# Designing an antibody against the FKBP-type domain of trigger factor

The target is the FKBP-type prolyl isomerase domain of trigger factor from Ehrlichia ruminantium. The site is a patch of aromatic and aliphatic side chains, bordered by exposed strand backbone and loops that carry positive charges.

Target sequence: GDKVVVDYQNRIKGKMLKGGDTKDLAVIVGRGLVLKDFEDQLIGMKIGESKSFPIQFPDNYGVAYLVGKSADVSVTVKNIFMMKAI

Starting antibody Fv: VH: QVQLQQSGPRLVRPSQTLSLTCAISGDSITSGYYGWSWIRQSPSRGLEWLGRTSVHTTSSDDYAVSVKSRITVNPDTSRNQFTLQLNSVTPEDTALYYCARDIDFVLSLGDPEPYWGQGTLVTVSS VL: QSALTQPASVSGSPGQSITISCTGTSSDIGDYEDVSWYQQHPDKAPKVLLYEVSRRASGVSSRFSGSKSGNTASLTISGLQAEDQADYHCSSYDDNKRYVFGGGTKLTVL

Backbone model:
Amino acid sequence: GDKVVVDYQNRIKGKMLKGGDTKDLAVIVGRGLVLKDFEDQLIGMKIGESKSFPIQFPDNYGVAYLVGKSADVSVTVKNIFMMKAI
Amino acid sequence: QVQLQQSGPRLVRPSQTLSLTCAISGDSITSGYYGWSWIRQSPSRGLEWLGRTSVHTTSSDDYAVSVKSRITVNPDTSRNQFTLQLNSVTPEDTALYYCARDIDFVLSLGDPEPYWGQGTLVTVSS
Amino acid sequence: QSALTQPASVSGSPGQSITISCTGTSSDIGDYEDVSWYQQHPDKAPKVLLYEVSRRASGVSSRFSGSKSGNTASLTISGLQAEDQADYHCSSYDDNKRYVFGGGTKLTVL
Repeated sequence: GDKVVVDYQNRIKGKMLKGGDTKDLAVIVGRGLVLKDFEDQLIGMKIGESKSFPIQFPDNYGVAYLVGKSADVSVTVKNIFMMKAI
Repeated sequence: QVQLQQSGPRLVRPSQTLSLTCAISGDSITSGYYGWSWIRQSPSRGLEWLGRTSVHTTSSDDYAVSVKSRITVNPDTSRNQFTLQLNSVTPEDTALYYCARDIDFVLSLGDPEPYWGQGTLVTVSS
Repeated sequence: QSALTQPASVSGSPGQSITISCTGTSSDIGDYEDVSWYQQHPDKAPKVLLYEVSRRASGVSSRFSGSKSGNTASLTISGLQAEDQADYHCSSYDDNKRYVFGGGTKLTVL
């Protein structure tokens, strides 16, 4: 459940998606609020690290025009916060 | 069913701050990566987007250039609501004001269906 | 000046189909699938009819359909009814995900 703060870019065939360039995006890993493949890519990343990877939108994705498409995603980790359960 | 319910004063004097609240029912403001916007409508300007807050982002919210110097949009997660503050109002700020939710982050698993509040007519007058 | 261009008015008879256009740039409309349509009766808030160009919002009749060709999105209302008389707006987003709106179209049912 760590919170990872990233700068993030998202492109399909070289074209930036609307809302696909976001600074200081907070991702809580394991909460299931974003695609699991995206969460998995953030596991083990360190502050200051950058990574690029493809993400396949699943057949059941909520945004219909993205179903079956592949995005090229880039992230840079800006900060990591440990989440504690009480 | 998700509903956005607006509240706030309907009359504001010039130079004061217009403050409106949008309360969410049927879902949590933190349940997904959504944009939470304020939009207004007047006969002279039509529909005009004013600004947006994103609850999970530590970066700044975004605002229309026309109001950027006077506007703040803030989430209040403890009350499951978000607010509009528009400073230094003039009669030209008289309009119907609406709140809205749409999906903000492309990789999110949230519901892409947009929802709008019922509208609040705010008159700015002495 | 609206960012998206709609005709000021359209008219139709009960039972007919009518189409309302919404034209923008490739950036606002042509390259993306994020056009929404709204119905607004007098003194009421806009009601979301369609989003993602052609997806109906919950509870919206299948008489409302949407499409896009090039930089023009279209709302089609089939089986026109008296209650369809309203203002219709379109929206999309600019490159910064800020809403952009059309100027609205008044539909008269004759």

All structures and binding effects here are model predictions, so experiments might tell a different story. Numbering runs sequentially along each chain. Antibody residues are marked heavy or light, and unmarked residues belong to the target. Each trial modifies the reference, meaning the best design so far.

Trial 1. Q: Heavy Leu109 in CDR-H3 touches Leu33, Val34, Leu35 and Tyr61, and shares a backbone hydrogen bond with Leu33. What does heavy Leu109Pro do? A: The score is about level, and the reference stays. Proline, which has no backbone NH, loses the bond and keeps only Leu33 and Val34. A new bond from heavy Ser108 to Leu33 may compensate.

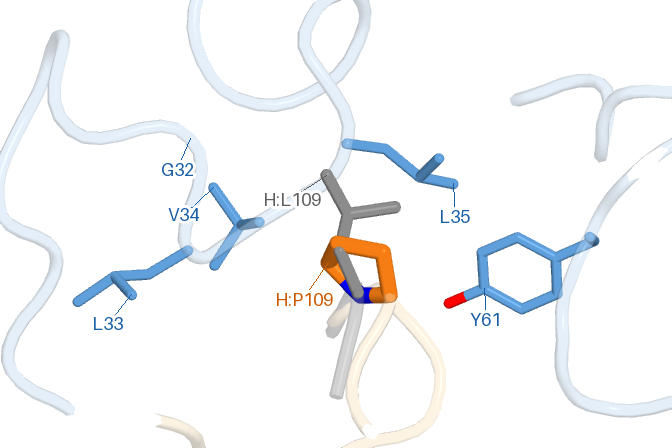
Heavy Leu109Pro near Leu33, Val34 and Tyr61, with the old side chain gray, the new one orange and target residues blue. Throughout, dashed lines are the polar contacts of just the one model drawn; the text goes by what most predictions agree on, which may be fewer bonds.

Trial 2. Q: Heavy Pro112 in CDR-H3 rests against Gly62 and Val63, and light Glu33 in CDR-L1 against Tyr65. How do heavy Pro112Ala and light Glu33Asp fare? A: The pair is inferior by the score and is dropped. Aspartate still reaches Tyr65, but alanine only grazes Gly62, so lost proline packing is a plausible cause.

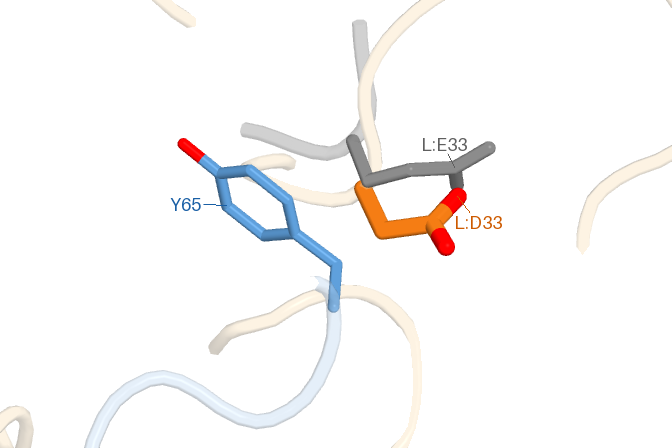
Light Glu33Asp beside Tyr65.

Trial 3. Q: Heavy Thr30 brushes Arg31 and Leu33, the heavy Ser108 backbone bonds to Tyr61, and light Asp34 forms a salt bridge with Lys18. What about heavy Thr30Glu, heavy Ser108Trp and light Asp34Leu? A: By the score, the set is slightly inferior and is not kept. Tryptophan retains the bond without adding packing, and glutamate hardly reaches Leu33. Leucine meets Lys18 and Tyr65 but cannot pair charges, which may explain the dip.

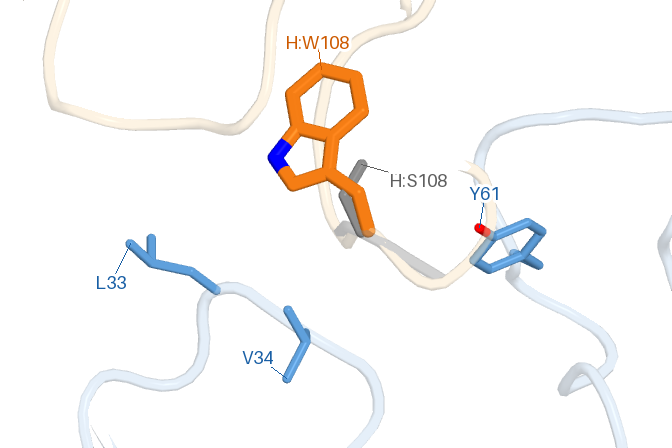
Heavy Ser108Trp with Leu33, Val34 and Tyr61.

Trial 4. Q: Heavy His56 in CDR-H2 skims Ala26 and Leu33, while light Asp34 pairs with Lys18. What follows from heavy His56Phe and light Asp34Gln? A: The result is roughly a tie, leaving the reference unchanged. Phenylalanine leans on Leu33 and bonds backbone to backbone with Ala26, while glutamine bonds to Tyr65. Losing the salt bridge and some heavy Phe105 packing may cancel these gains.

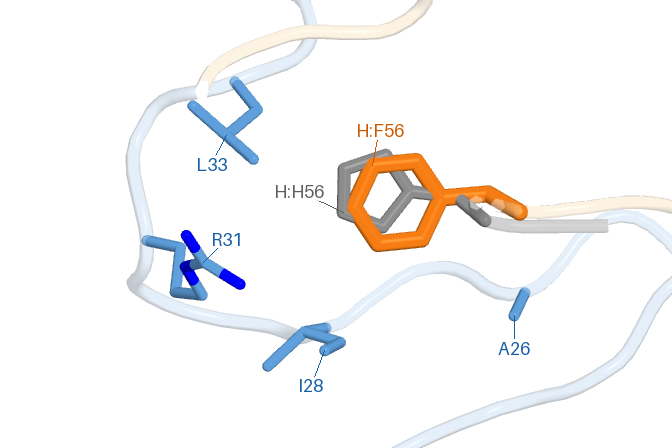
Heavy His56Phe near Ala26, Arg31 and Leu33.

Trial 5. Q: Light Arg55 in CDR-L2 bonds to Gly62 and touches Ala64. In CDR-L3, the light Tyr93 backbone bonds to Lys18, which light Asp94 grazes. What do light Arg55Trp, Tyr93Glu and Asp94Tyr do? A: They are slightly inferior by the score and are set aside. Tryptophan keeps the Gly62 bond but leaves Ala64, glutamate forms a salt bridge with Lys18, and tyrosine engages Met16. These contacts do not readily explain the decline.

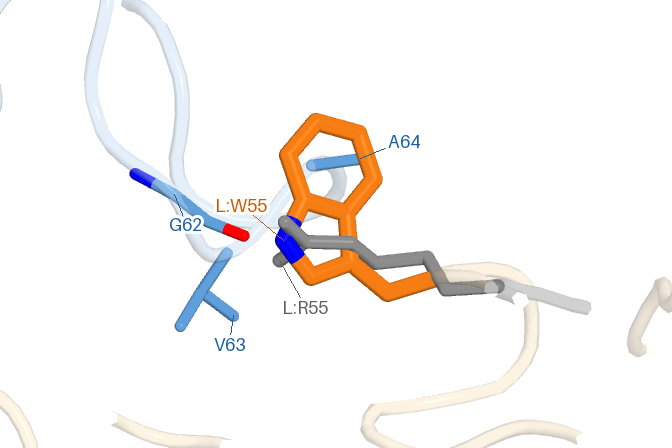
Light Arg55Trp beside Gly62, Val63 and Ala64.

Trial 6. Q: Heavy His56 skims Ala26 and Leu33, heavy Val106 in CDR-H3 touches Leu17 and Phe57 and bonds to Tyr61, and light Asp95 has no lasting contact. How do heavy His56Tyr, heavy Val106Pro and light Asp95Ser compare? A: Slightly superior by the score, they become the reference. Tyrosine lies against Leu33 and bonds to Arg31 and the Ala26 backbone. Proline trades Phe57 for Asn10, Gly19 and Gly20. The added hydrogen bonds may help, though no substitution is isolated.

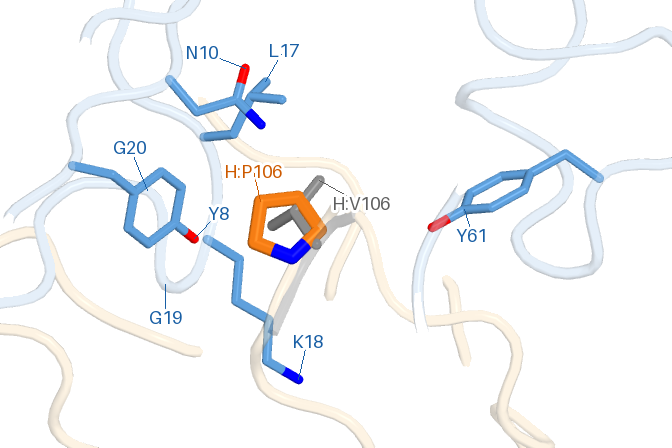
Heavy Val106Pro among Asn10, Leu17, Gly19 and Gly20.

Trial 7. Q: Heavy Tyr33 in CDR-H1 covers Leu25, Ala26, Leu33 and Val34 and bonds to the Ala26 backbone. Heavy Leu109 also meets Leu33 and Val34, plus Leu35 and Tyr61. What happens with heavy Tyr33Gly and Leu109Pro? A: This design is far inferior by the score and is discarded. Glycine scarcely reaches Leu33, and proline keeps only Val34. Since the proline alone is tolerated in trial 1, the missing ring is the likelier cause, although the losses may compound.

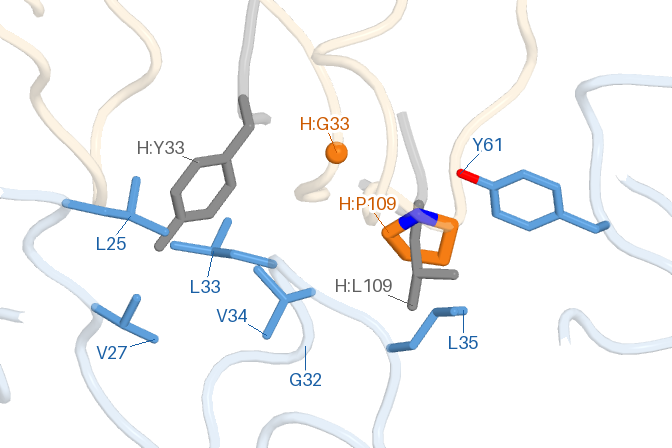
Heavy Tyr33Gly and Leu109Pro around Leu25, Leu33, Val34 and Leu35.

Trial 8. Q: Heavy Tyr33 gives that hydrophobic patch both a ring and a hydrogen bond. What does heavy Tyr33Ile do alone? A: It is inferior by the score, so tyrosine stays. Isoleucine only brushes Leu25, Leu33 and Val34, and the Ala26 bond disappears. Hydrophobicity apparently cannot replace tyrosine's reach and hydrogen bonding.

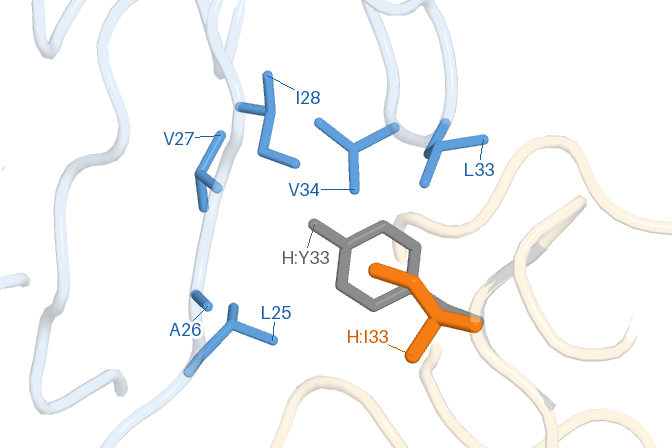
Heavy Tyr33Ile facing Leu25, Ala26, Leu33 and Val34.

Trial 9. Q: Heavy Thr58 in CDR-H2 makes glancing contact with Lys23 and Asp24. What is the effect of heavy Thr58Ser? A: The score hardly moves, and the reference stands. Serine just grazes Asp24, suggesting that threonine's methyl group contributes little.

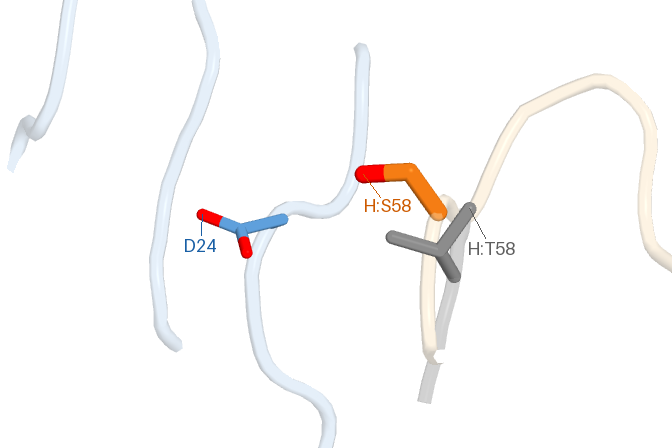
Heavy Thr58Ser beside Asp24.

Trial 10. Q: Heavy Thr57 touches Thr22 and Leu25 and bonds to the Lys23 backbone. Heavy Leu109 spans Leu33 to Leu35 and Tyr61. Light Glu52 meets Val63 and Tyr65 and bonds to the Ala64 backbone. What about heavy Thr57Val, heavy Leu109Ile and light Glu52Val? A: The combination is inferior by the score and goes no further. Both valines lose their predecessors' hydrogen bonds, and isoleucine loses Tyr61. Exposed target backbone probably prefers polar partners, but the effects cannot be separated.

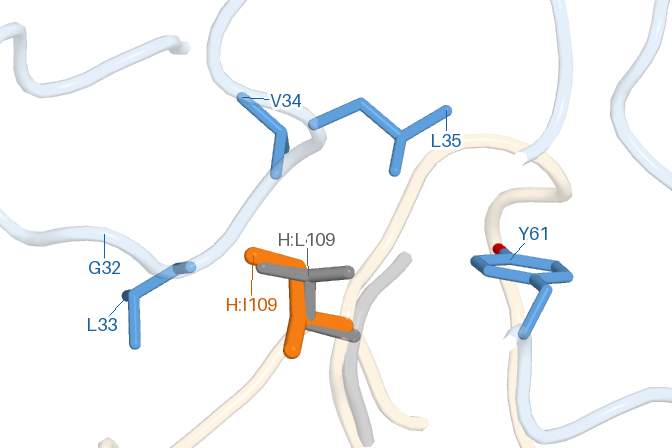
Heavy Leu109Ile with Leu33, Val34, Leu35 and Tyr61.

Trial 11. Q: Heavy Pro106 touches Asn10, Leu17, Gly19 and Gly20, and its backbone bonds to Tyr61. How does the reversion heavy Pro106Val fare? A: It is slightly superior by the score and becomes the reference. Valine keeps the bond and contacts Leu17, Lys18 and Leu66. This suggests that the gain in trial 6 comes from the other substitutions.

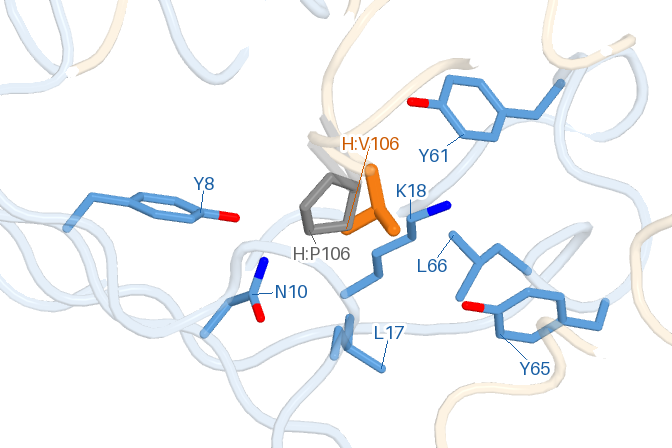
Heavy Pro106Val near Leu17, Lys18, Tyr61 and Leu66.

Trial 12. Q: Heavy Ser54 in CDR-H2 has no persistent target contact, and heavy Ile103 in CDR-H3 bonds to Lys18 through its backbone. What do heavy Ser54Tyr and Ile103His do? A: The pair, slightly superior by the score, is carried forward. Neither position changes its contacts, but heavy Thr57 and heavy Ser59 gain hydrogen bonds to Asp24. The benefit may be indirect, through loop positioning.

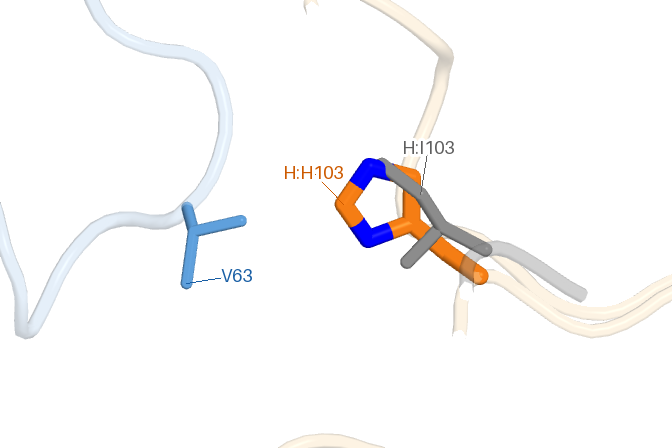
Heavy Ile103His near Val63.

Trial 13. Q: Heavy Val106 now touches Leu17 and Leu66 and bonds to Tyr61. What does heavy Val106Pro do in this setting? A: It is superior by the score, giving a new reference. Proline nestles among Tyr8, Asn10, Leu17, Gly19 and Gly20, and its backbone bonds to Tyr8. The preference is opposite to that in trial 11, perhaps because the substitutions of trial 12 change how the loop seats a rigid ring.

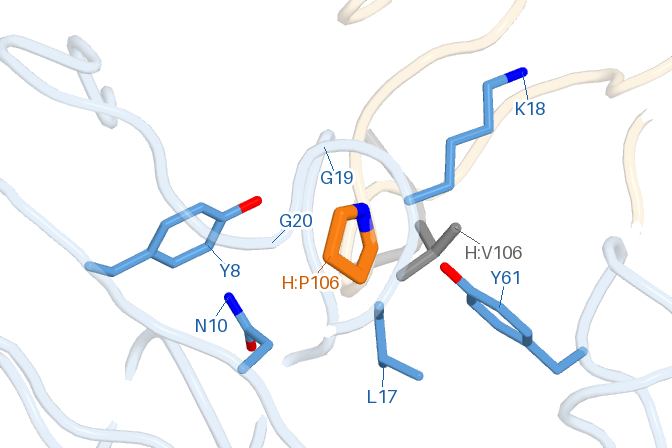
Heavy Val106Pro among Tyr8, Asn10, Leu17 and Gly20.

Trial 14. Q: Heavy Leu109 still bonds to Leu33 and touches it, Val34, Leu35 and Tyr61. What comes of heavy Leu109Val? A: The two are about equal by the score, so leucine remains. Valine keeps the bond and the Leu33 and Val34 contacts. As in trial 1, reaching Leu35 and Tyr61 seems optional.

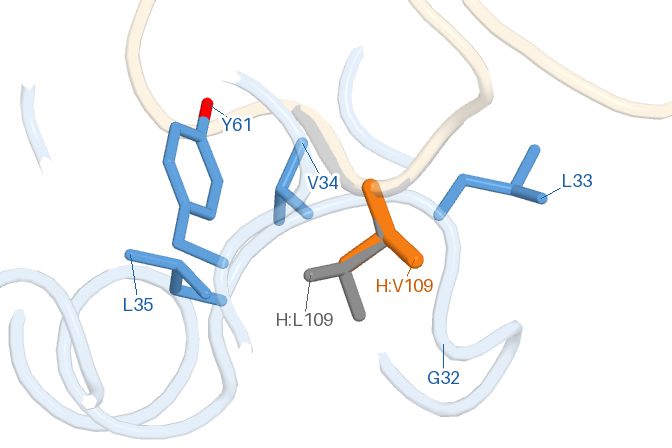
Heavy Leu109Val with Leu33, Val34, Leu35 and Tyr61.

Trial 15. Q: Heavy Phe105 touches Thr22, heavy Leu109 holds the same contacts, and light Tyr32 lies against Leu17 and Lys18. How do heavy Phe105Ser, heavy Leu109Met and light Tyr32Asp compare? A: By the score they are inferior, and the reference holds. Methionine preserves leucine's contacts, serine bonds to Tyr8, and aspartate leaves Leu17 while gaining Tyr65 and a Lys18 salt bridge. The new polar contacts may not repay the removal of two aromatic rings.

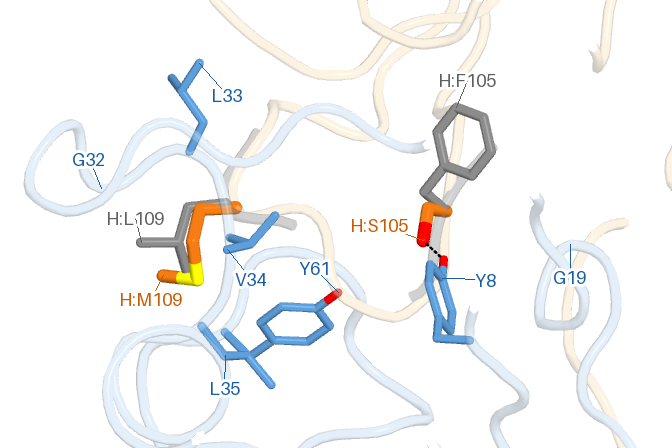
Heavy Leu109Met and Phe105Ser near Tyr8, Leu33, Val34 and Tyr61.

The best design is that of trial 13, far superior to the start by the score and with a confidently predicted interface. It carries heavy Ser54Tyr, His56Tyr, Ile103His and Val106Pro, plus light Asp95Ser.

Final design: VH: QVQLQQSGPRLVRPSQTLSLTCAISGDSITSGYYGWSWIRQSPSRGLEWLGRTYVYTTSSDDYAVSVKSRITVNPDTSRNQFTLQLNSVTPEDTALYYCARDHDFPLSLGDPEPYWGQGTLVTVSS VL: QSALTQPASVSGSPGQSITISCTGTSSDIGDYEDVSWYQQHPDKAPKVLLYEVSRRASGVSSRFSGSKSGNTASLTISGLQAEDQADYHCSSYDSNKRYVFGGGTKLTVL

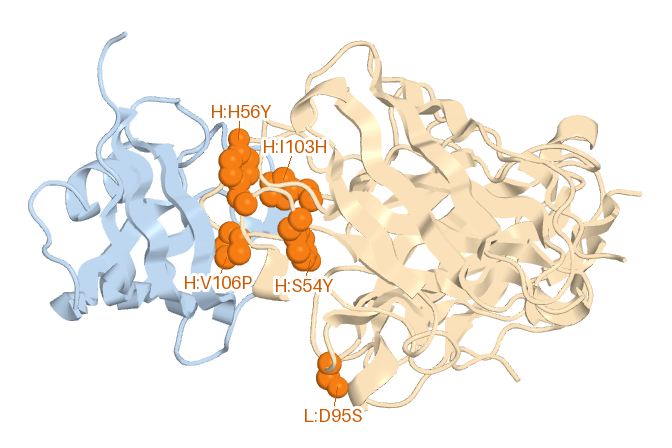
The final complex, with the target pale blue, the binder pale orange and side chains that differ from the start as orange spheres.

The predictions favor a hydrophobic CDR-H3 surrounded by hydrogen bonds. Heavy Leu107, never varied, sits among Tyr8, Phe38, Ile55, Phe57 and Val73. Proline is preferred at heavy 106 once heavy Tyr54 and heavy His103 are present, while heavy 109 tolerates smaller nonpolar residues that still reach Leu33 and Val34. The clearest preference is for tyrosine at heavy 33, covering the Leu25 and Leu33 patch.

Evidence from combined substitutions is less certain. It favors tyrosine at heavy 56, proline at heavy 112, hydrogen-bonding side chains at heavy 57 and light 52, and perhaps an acid at light 34 facing Lys18. For predicted binding, avoid shrinking heavy Tyr33, stripping the rings from heavy Phe105 and light Tyr32 together, or placing nonpolar side chains where polar ones bond to the target's backbone.